# Reading a Helical Groove: Binder Design against Tepsin

## The chemical problem

The target is tepsin, an accessory subunit of the AP-4 complex; the sequence shown may be one domain of it. The binder is a minibinder of 64 residues that lays two helices against the target's helices.

The site poses a mixed problem. Its centre is greasy: Leu12, Leu16, Phe18, Leu19, Leu22, Pro23 and Leu26. Around that centre sit charged and polar residues, among them Arg13, Arg15, Arg65, Glu60, Tyr61 and Ser64. A binder has to cover the grease while giving the arginines suitable partners.

Both the structures and the outcomes below are computed, not measured, and no experiment has yet tested whether any of these designs binds.

Target sequence: GPLGSMAAAPPLRDRLSFLHRLPILLKGTSDDDVPCPGYLFEEIAKISHESPGSSQCLLEYLLSRLHSSSGHGKLKVLKILLYLCSHGSSFFLLILKRNSAFIQEAAAFAGPPDPLHGNSLYQKVRAAAQDLGSTLFSDTVLPLAPSQPLGTPPATGM

Starting binder sequence: QESSLSEEERREKRREARELLSKLEKLLKKFESRSDADEDFYRYANKFAMKIRRELEELLEELQ

Folding the sequences together gives this model.
């Protein structure tokens, strides 16, 4: 997985508990154009607070889902990650910062025009990735776009 | 350190591991393949569960 061999596997009890949570995660990250309901953001944030092992399982799931999903699922996962920046556990935020290479990849997300949505879905995914990067690294400039803040260059972020 | 555990501690850990396996088997039945649903999700869930099963089975072998 995205966190692969770089981290120790979570305890068995945490992984079993997380397995019970997967149906909730499916509802929030289904690969369709139905937005994730607000109560599911709250339930997912609760998972991050159960234990460090639950946070590891959650991040691994979300990154795997981000990789495997179409633009709809990618957008949902990115919005969930953005929510977790302010509502998830501090441990989740720590491991998210340490495993953030996916943000640049998502900010470059592109493909052939979707017959139903043209390029607007790719643009939404890219914008969500940029929002996540800005929120997660408010004092660091990410190479998501060559845009400049009102002052250039910022000496420090937040 | 399994090798330093008393026989009573090994029995307790075996009982706990078997209980977890029973709970896992019930969960696996809920995740049986559904061809009309999100295949990537169910593949992930089964793979995730199978890793847990393998580790519990290895633990039980070590505690024999």

In the starting design, the binder's helix 1 places Leu20, Leu24, Leu27 and Phe31 along the greasy strip. Helix 2 adds Phe41, Tyr44, Phe48, Ala49 and Ile52. Two acids pair with arginines: Asp38, in the loop, with the target's Arg65, and Glu55, on helix 2, with Arg15. This design is the first baseline. Each variant is compared with the baseline of its moment, which changes only when a variant improves on it.

## The aromatic centre and its neighbours

Begin with F31L/F48I, which trims an aromatic ring from each helix. Computed binding goes down, and the baseline stays. Phe31 rests on the target's Leu19, Leu22 and Pro23, whereas Leu31 only grazes Leu22. Phe48 spans Arg15, Phe18, Leu19 and Cys57; Ile48 keeps Leu19 alone. The likely reason is lost greasy coverage, though the pair cannot say which ring matters more.

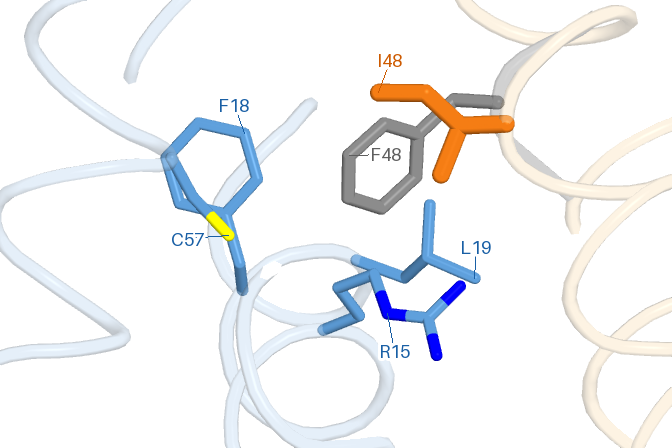
F48I beside the target's Arg15, Phe18, Leu19 and Cys57, with the old side chain in gray, the new one in orange and the target's residues in blue. Each close-up shows one of several predicted models, with close polar atoms joined by dashes; the text follows the consensus of the predictions, so the two can differ.

Next comes L27Q/D40G, one swap in helix 1 and one near the start of helix 2. The pair is predicted to be harmless, but brings no gain, so the baseline stays. Gln27 still rests on Leu19 but gives up His20. Position 40 brushes Arg65 and Ser68 with or without its side chain. Perhaps the contact kept at Leu19 is enough here.

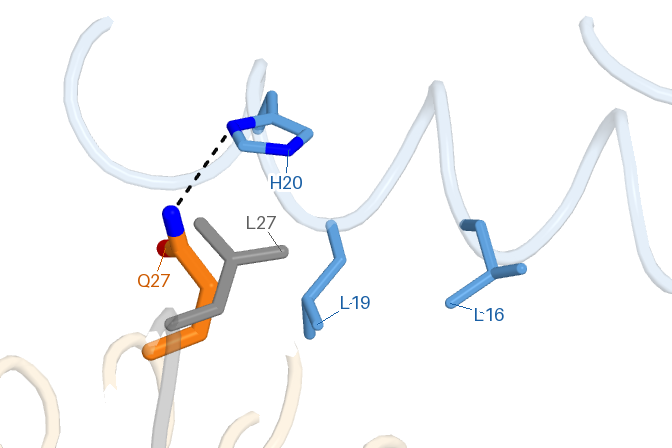
L27Q beside the target's Leu16, Leu19 and His20.

F31H/I52P puts a polar ring in helix 1 and a proline in helix 2. The variant is predicted to be very harmful and is dropped. His31 merely skims Pro23, and Pro52 loses Leu16 while keeping Leu12 and Arg15. The whole pose shifts: Asp38 releases Arg65, Asp40 pairs with it instead, and the binder's Arg43 comes near that same positive charge. Proline fits poorly inside a helix, which may explain part of the damage, but the swaps are not separated.

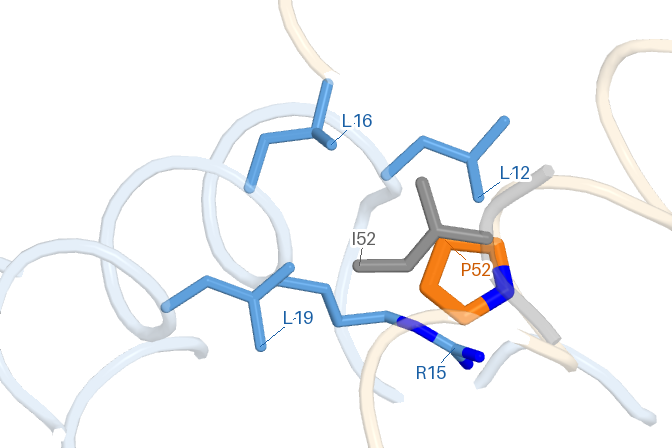
I52P beside the target's Leu12, Arg15, Leu16 and Leu19.

## The outer turns of helix 1

E16Q/L20Y changes two positions towards the start of helix 1. The computed effect is neutral, and the baseline is kept. Residue 16 has no lasting contact with the target before or after. Tyr20 covers Leu16 just as Leu20 did, so a larger, aromatic side chain seems to be tolerated there.

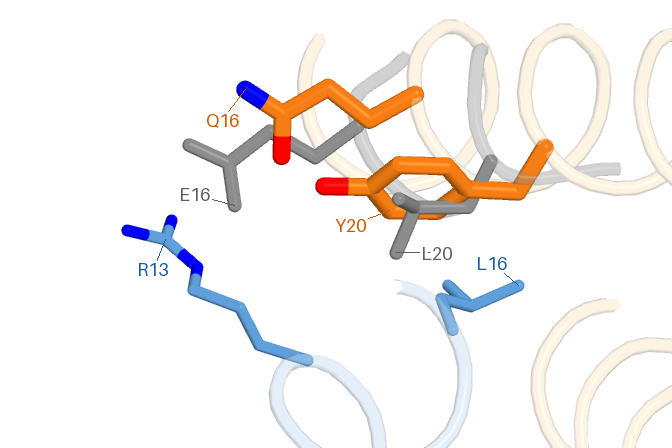
L20Y and E16Q beside the target's Arg13 and Leu16.

## Helix 2 across the groove

Y44P/F48I alters two contact positions on helix 2. Computed binding goes down steeply, and the baseline stands. Tyr44 covers Tyr61 and Ser64; Pro44 touches Leu26 instead. Ile48 reaches Leu19 and Leu22 but not the rest of Phe48's surface. The pose moves again, Asp38 loses Arg65, and Lys23 ends up near Arg13, another positive charge. A proline within the helix is a plausible culprit, though not an isolated one.

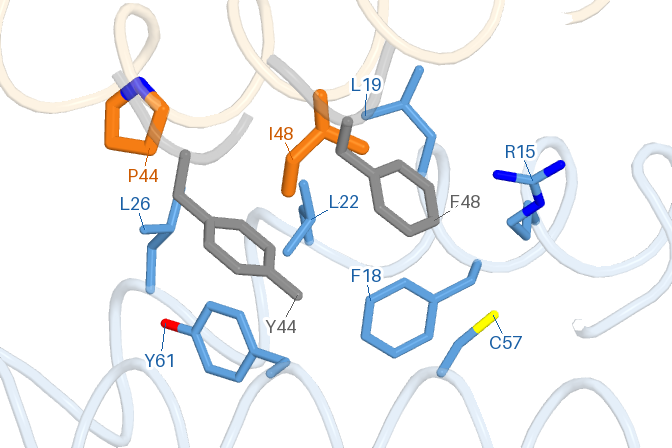
F48I and Y44P beside the target's Arg15, Phe18, Leu19, Leu22, Leu26, Cys57 and Tyr61.

With D40S/F48L, position 48 changes alongside a small polar swap. The pair is predicted to be harmful and goes no further. Ser40 gains a hydrogen bond to Arg65, while Leu48 keeps only Leu19 of Phe48's four partners. One reading is that the new polar contact does not repay the greasy surface lost.

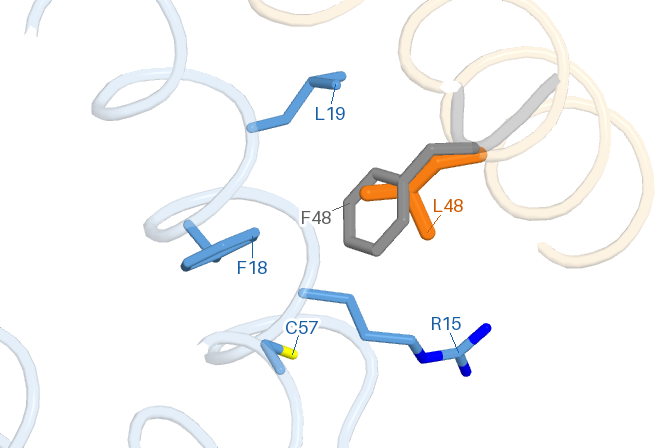
F48L beside the target's Arg15, Phe18, Leu19 and Cys57.

## Charge on helix 1, polarity on helix 2

K23E/R34L removes two positive charges from helix 1. It is predicted to be helpful, and both swaps are carried into the new baseline. Glu23 now grazes His20, which Lys23 did not, and residue 34 has no lasting target contact in either form. These contacts are too slight to explain the gain.

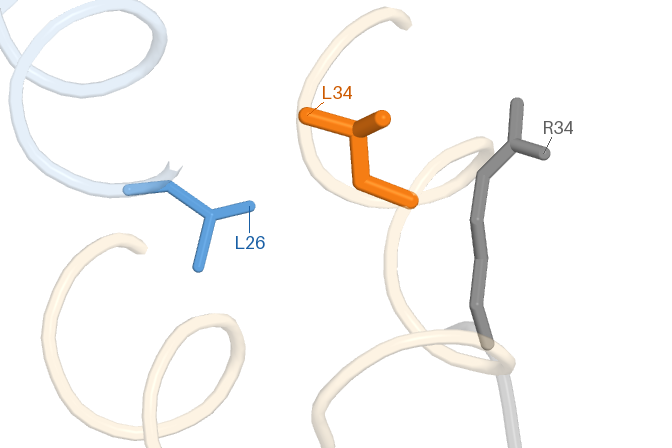
R34L near the target's Leu26, with the old binder laid onto the new pose.

Y44F/I52L makes two conservative swaps on helix 2. Computed binding goes up again, and this variant becomes the baseline. Tyr44 made a hydrogen bond to the backbone of Tyr61; Phe44 gives that up but covers Glu60 as well as Tyr61 and Ser64. Leu52 keeps Leu12, Arg15 and Leu16. The added contact at Glu60 may help, but the gain belongs to the pair.

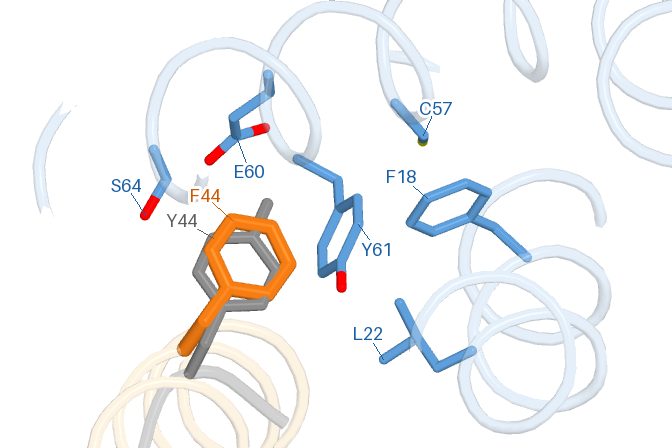
Y44F beside the target's Phe18, Leu22, Cys57, Glu60, Tyr61 and Ser64.

## The helix 1 edge and the Leu19 contact

E16L/A49I enlarges the greasy side chain at 49 and removes a charge at 16. The result is predicted to be harmless, with no reason to update the baseline. Glu16 had brushed Arg13; Leu16 does not. Ile49 stays on the target's Leu19, as Ala49 did. Leu34 gains Pro23, while Glu23, Leu24 and Leu52 all let go of the target's Leu16, so gains and losses may roughly cancel.

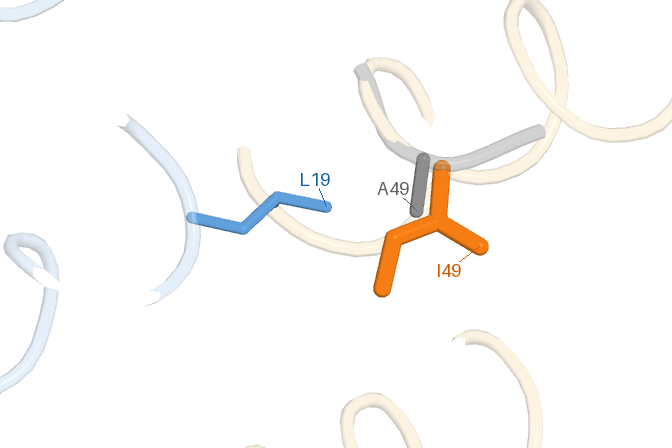
A49I beside the target's Leu19.

E16V/F48I returns to position 48, now in the improved background. Computed binding is essentially unchanged, and the baseline holds. Val16 still brushes Arg13. Phe48 had touched Arg15, Phe18, Leu19, Cys57 and Glu60, and Ile48 keeps Leu19 alone. Meanwhile Leu52 gains Leu19 and Leu56 gains Leu12, which may offset the loss.

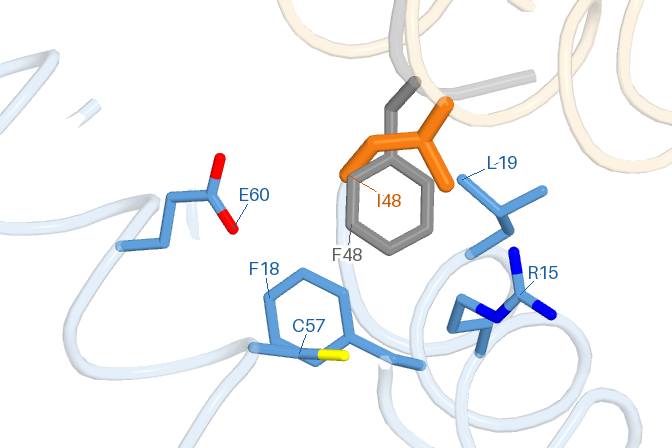
F48I beside the target's Arg15, Phe18, Leu19, Cys57 and Glu60.

E16Y/F31E sets a negative charge where Phe31 faced Leu19 and Leu22. It is predicted to be harmful, and the baseline is retained. Glu31 only skims Pro23, while Tyr16 brushes Arg13 much as Glu16 did. Leu20 and Leu56 each pick up Leu12, evidently without rescuing the variant. A charged group probably suits this greasy patch badly.

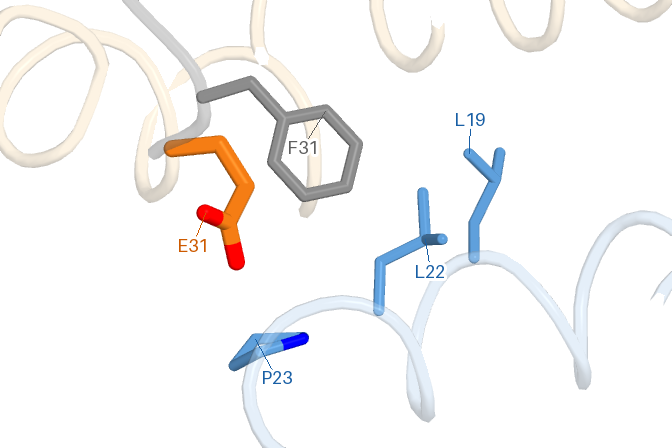
F31E beside the target's Leu19, Leu22 and Pro23.

E23T/A49M shortens one side chain and lengthens another. Computed binding goes down, and neither swap is kept. Glu23 contacts Leu16 and His20 and hydrogen-bonds to His20; Thr23 just grazes His20. Met49 still covers Leu19, but Leu24 loses Leu16 and Phe31 loses Leu19. The shorter side chain at 23 may be part of the cause.

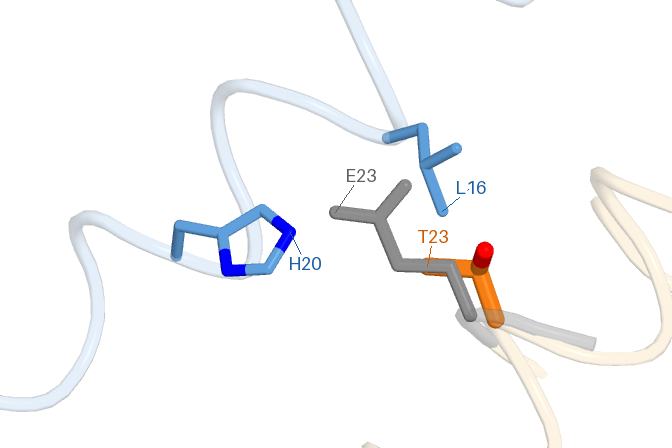
E23T beside the target's Leu16 and His20.

E16K/F48L combines a charge reversal with a smaller greasy residue. The swaps are predicted to be harmless together, and the baseline stays. Lys16 drops the light touch on Arg13. Leu48 holds Arg15, Phe18 and Leu19 but misses Cys57 and Glu60. That is broader coverage than Ile48 managed, which may help it pass.

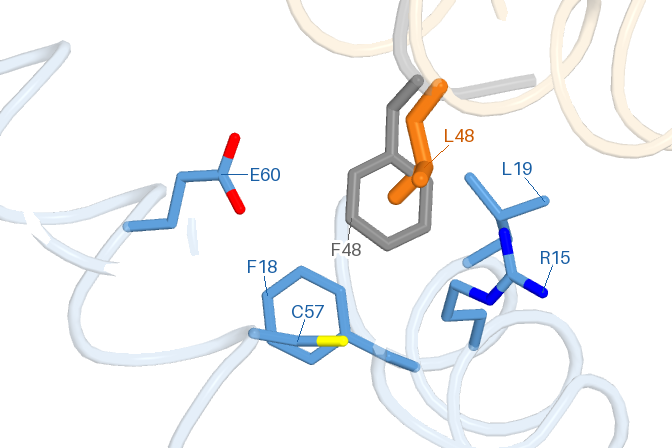
F48L beside the target's Arg15, Phe18, Leu19, Cys57 and Glu60.

## Helix 1 against Leu12 and Leu16

L20M/D36A changes one contact residue and one residue near the end of helix 1 with no lasting target contact. The pair is predicted to be helpful, and it forms the new baseline. Leu20 covered Leu16; Met20 reaches Leu12 and Arg13 too. Methionine's longer side chain offers a reasonable explanation, although D36A's share is unknown.

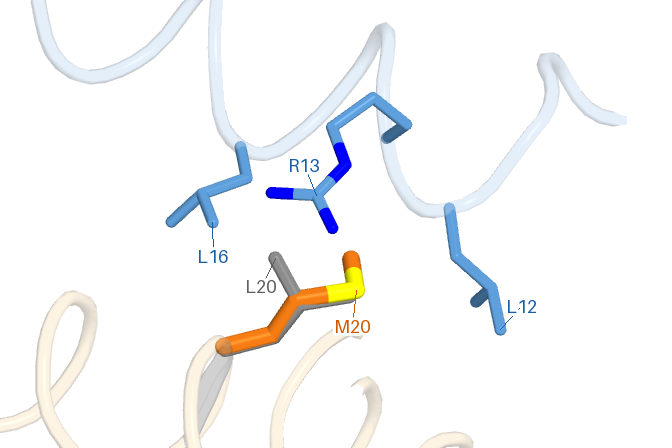
L20M beside the target's Leu12, Arg13 and Leu16.

## The acid–arginine pairs

D38E/E55M lengthens one acid and removes the other. Computed binding goes down, so the baseline stays. Glu38 keeps Leu26 and the salt bridge with Arg65, and adds a hydrogen bond to the backbone of the target's Asp31. Met55 touches Leu12 and Arg15 but cannot keep Glu55's salt bridge with Arg15. Losing that charge pair is a likely contributor.

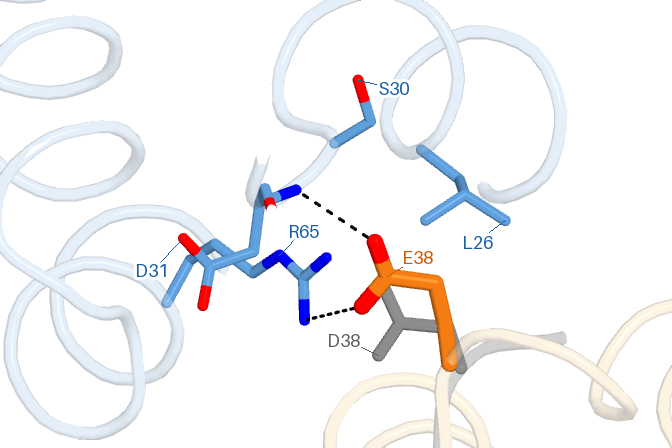
D38E beside the target's Leu26, Ser30, Asp31 and Arg65.

K51A/E55D keeps an acid at 55 and removes a nearby lysine. Predicted binding barely moves, and the baseline is unchanged. Asp55 preserves the salt bridge with Arg15, and residue 51 only brushes Arg15 in either form. Keeping the negative charge appears to be enough.

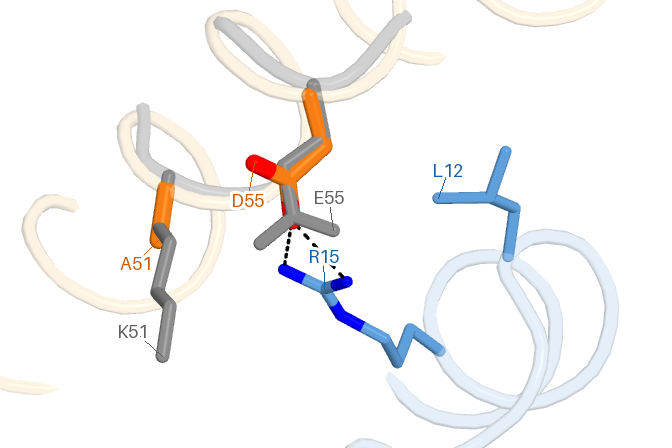
E55D and K51A beside the target's Leu12 and Arg15.

K47R/K51A tests two basic positions on helix 2. It is predicted to be harmless, and the baseline remains. Arg47 grazes Ser64, Ala51 leaves Arg15, and Glu55 gains Leu12. Such small contact changes fit a neutral result.

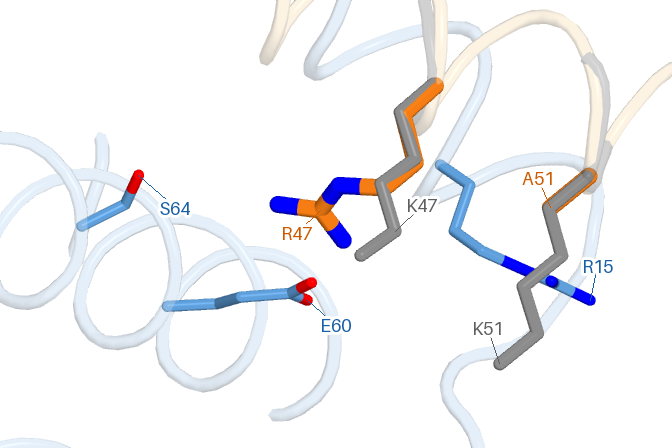
K47R and K51A beside the target's Arg15, Glu60 and Ser64.

## The rim of the groove

D40G/A45V removes one side chain and enlarges another. The computed outcome is level with the baseline, which stays in place. Gly40 only skims Arg65 and Ser68, where Asp40 had rested on Ser68. Val45 brushes Leu22 but not Leu19. Several neighbours trade contacts: Glu23 gains His20 and Phe31 gains Pro23, while Asp38 loses Leu26 and Phe41 loses Tyr61. The exchange may balance out.

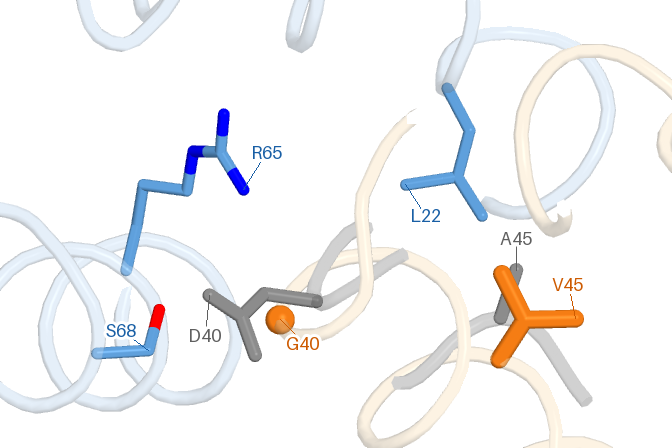
D40G and A45V beside the target's Leu22, Arg65 and Ser68.

S22A/K30A trims two helix 1 side chains. This too is predicted to be harmless, and the baseline is not replaced. Residue 22 has no lasting target contact in either form. Lys30 rested on Pro23, and Ala30 loses that contact, but Glu23 gains contact and a hydrogen bond with His20, a possible compensation.

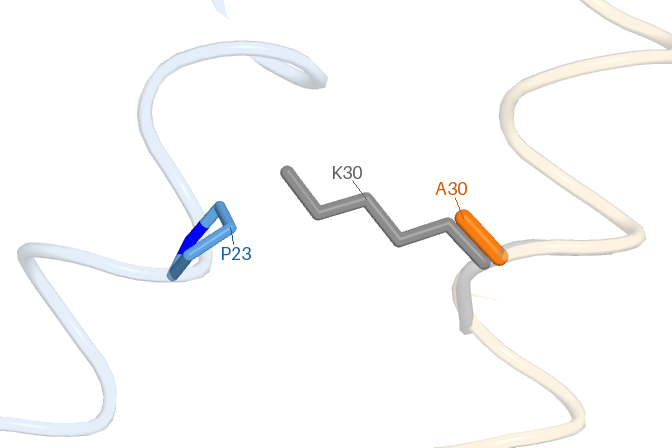
K30A beside the target's Pro23.

## The final design

The best design is the baseline set by L20M/D36A. It also carries K23E/R34L and Y44F/I52L, and its predicted binding is far better than that of the start.

Final binder sequence: QESSLSEEERREKRREAREMLSELEKLLKKFESLSAADEDFYRFANKFAMKLRRELEELLEELQ

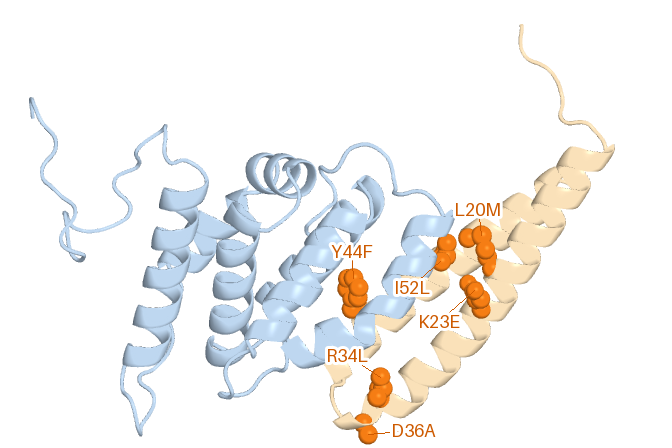
The whole final complex, with the target in pale blue, the binder in pale orange and the side chains that differ from the start as orange spheres.

## What this target wants from a binder

The predictions favor a greasy core with acids placed to meet the arginines. On helix 1, Met20, Leu24, Leu27 and Phe31 cover the strip from Leu12 to Leu22. Position 31 looks demanding: leucine, histidine and glutamate each appear in variants predicted to be worse, always with a partner swap. A large aromatic is the safer choice there. At 20, leucine and tyrosine cover Leu16, and methionine reaches further.

On helix 2, Phe41, Phe44, Phe48 and Leu52 carry most of the greasy surface. Phe48 has the broadest reach, yet its smaller replacements look harmful in the original background and neutral in the improved one, so its importance depends on context. Ala49 can become isoleucine without predicted harm; methionine there was tried only alongside the loss of Glu23.

For charge, keep an acid at 38 facing Arg65 and another at 55 facing Arg15. At 55, aspartate serves about as well as glutamate in the predictions, while methionine appears in a losing pair. Glutamate at 23 is favored over lysine as part of a pair, and it can engage His20.

Avoid proline at 44 and 52: both variants containing one are predicted to be much worse. Positions 16, 40 and 51 look permissive, so changes there promise little by themselves.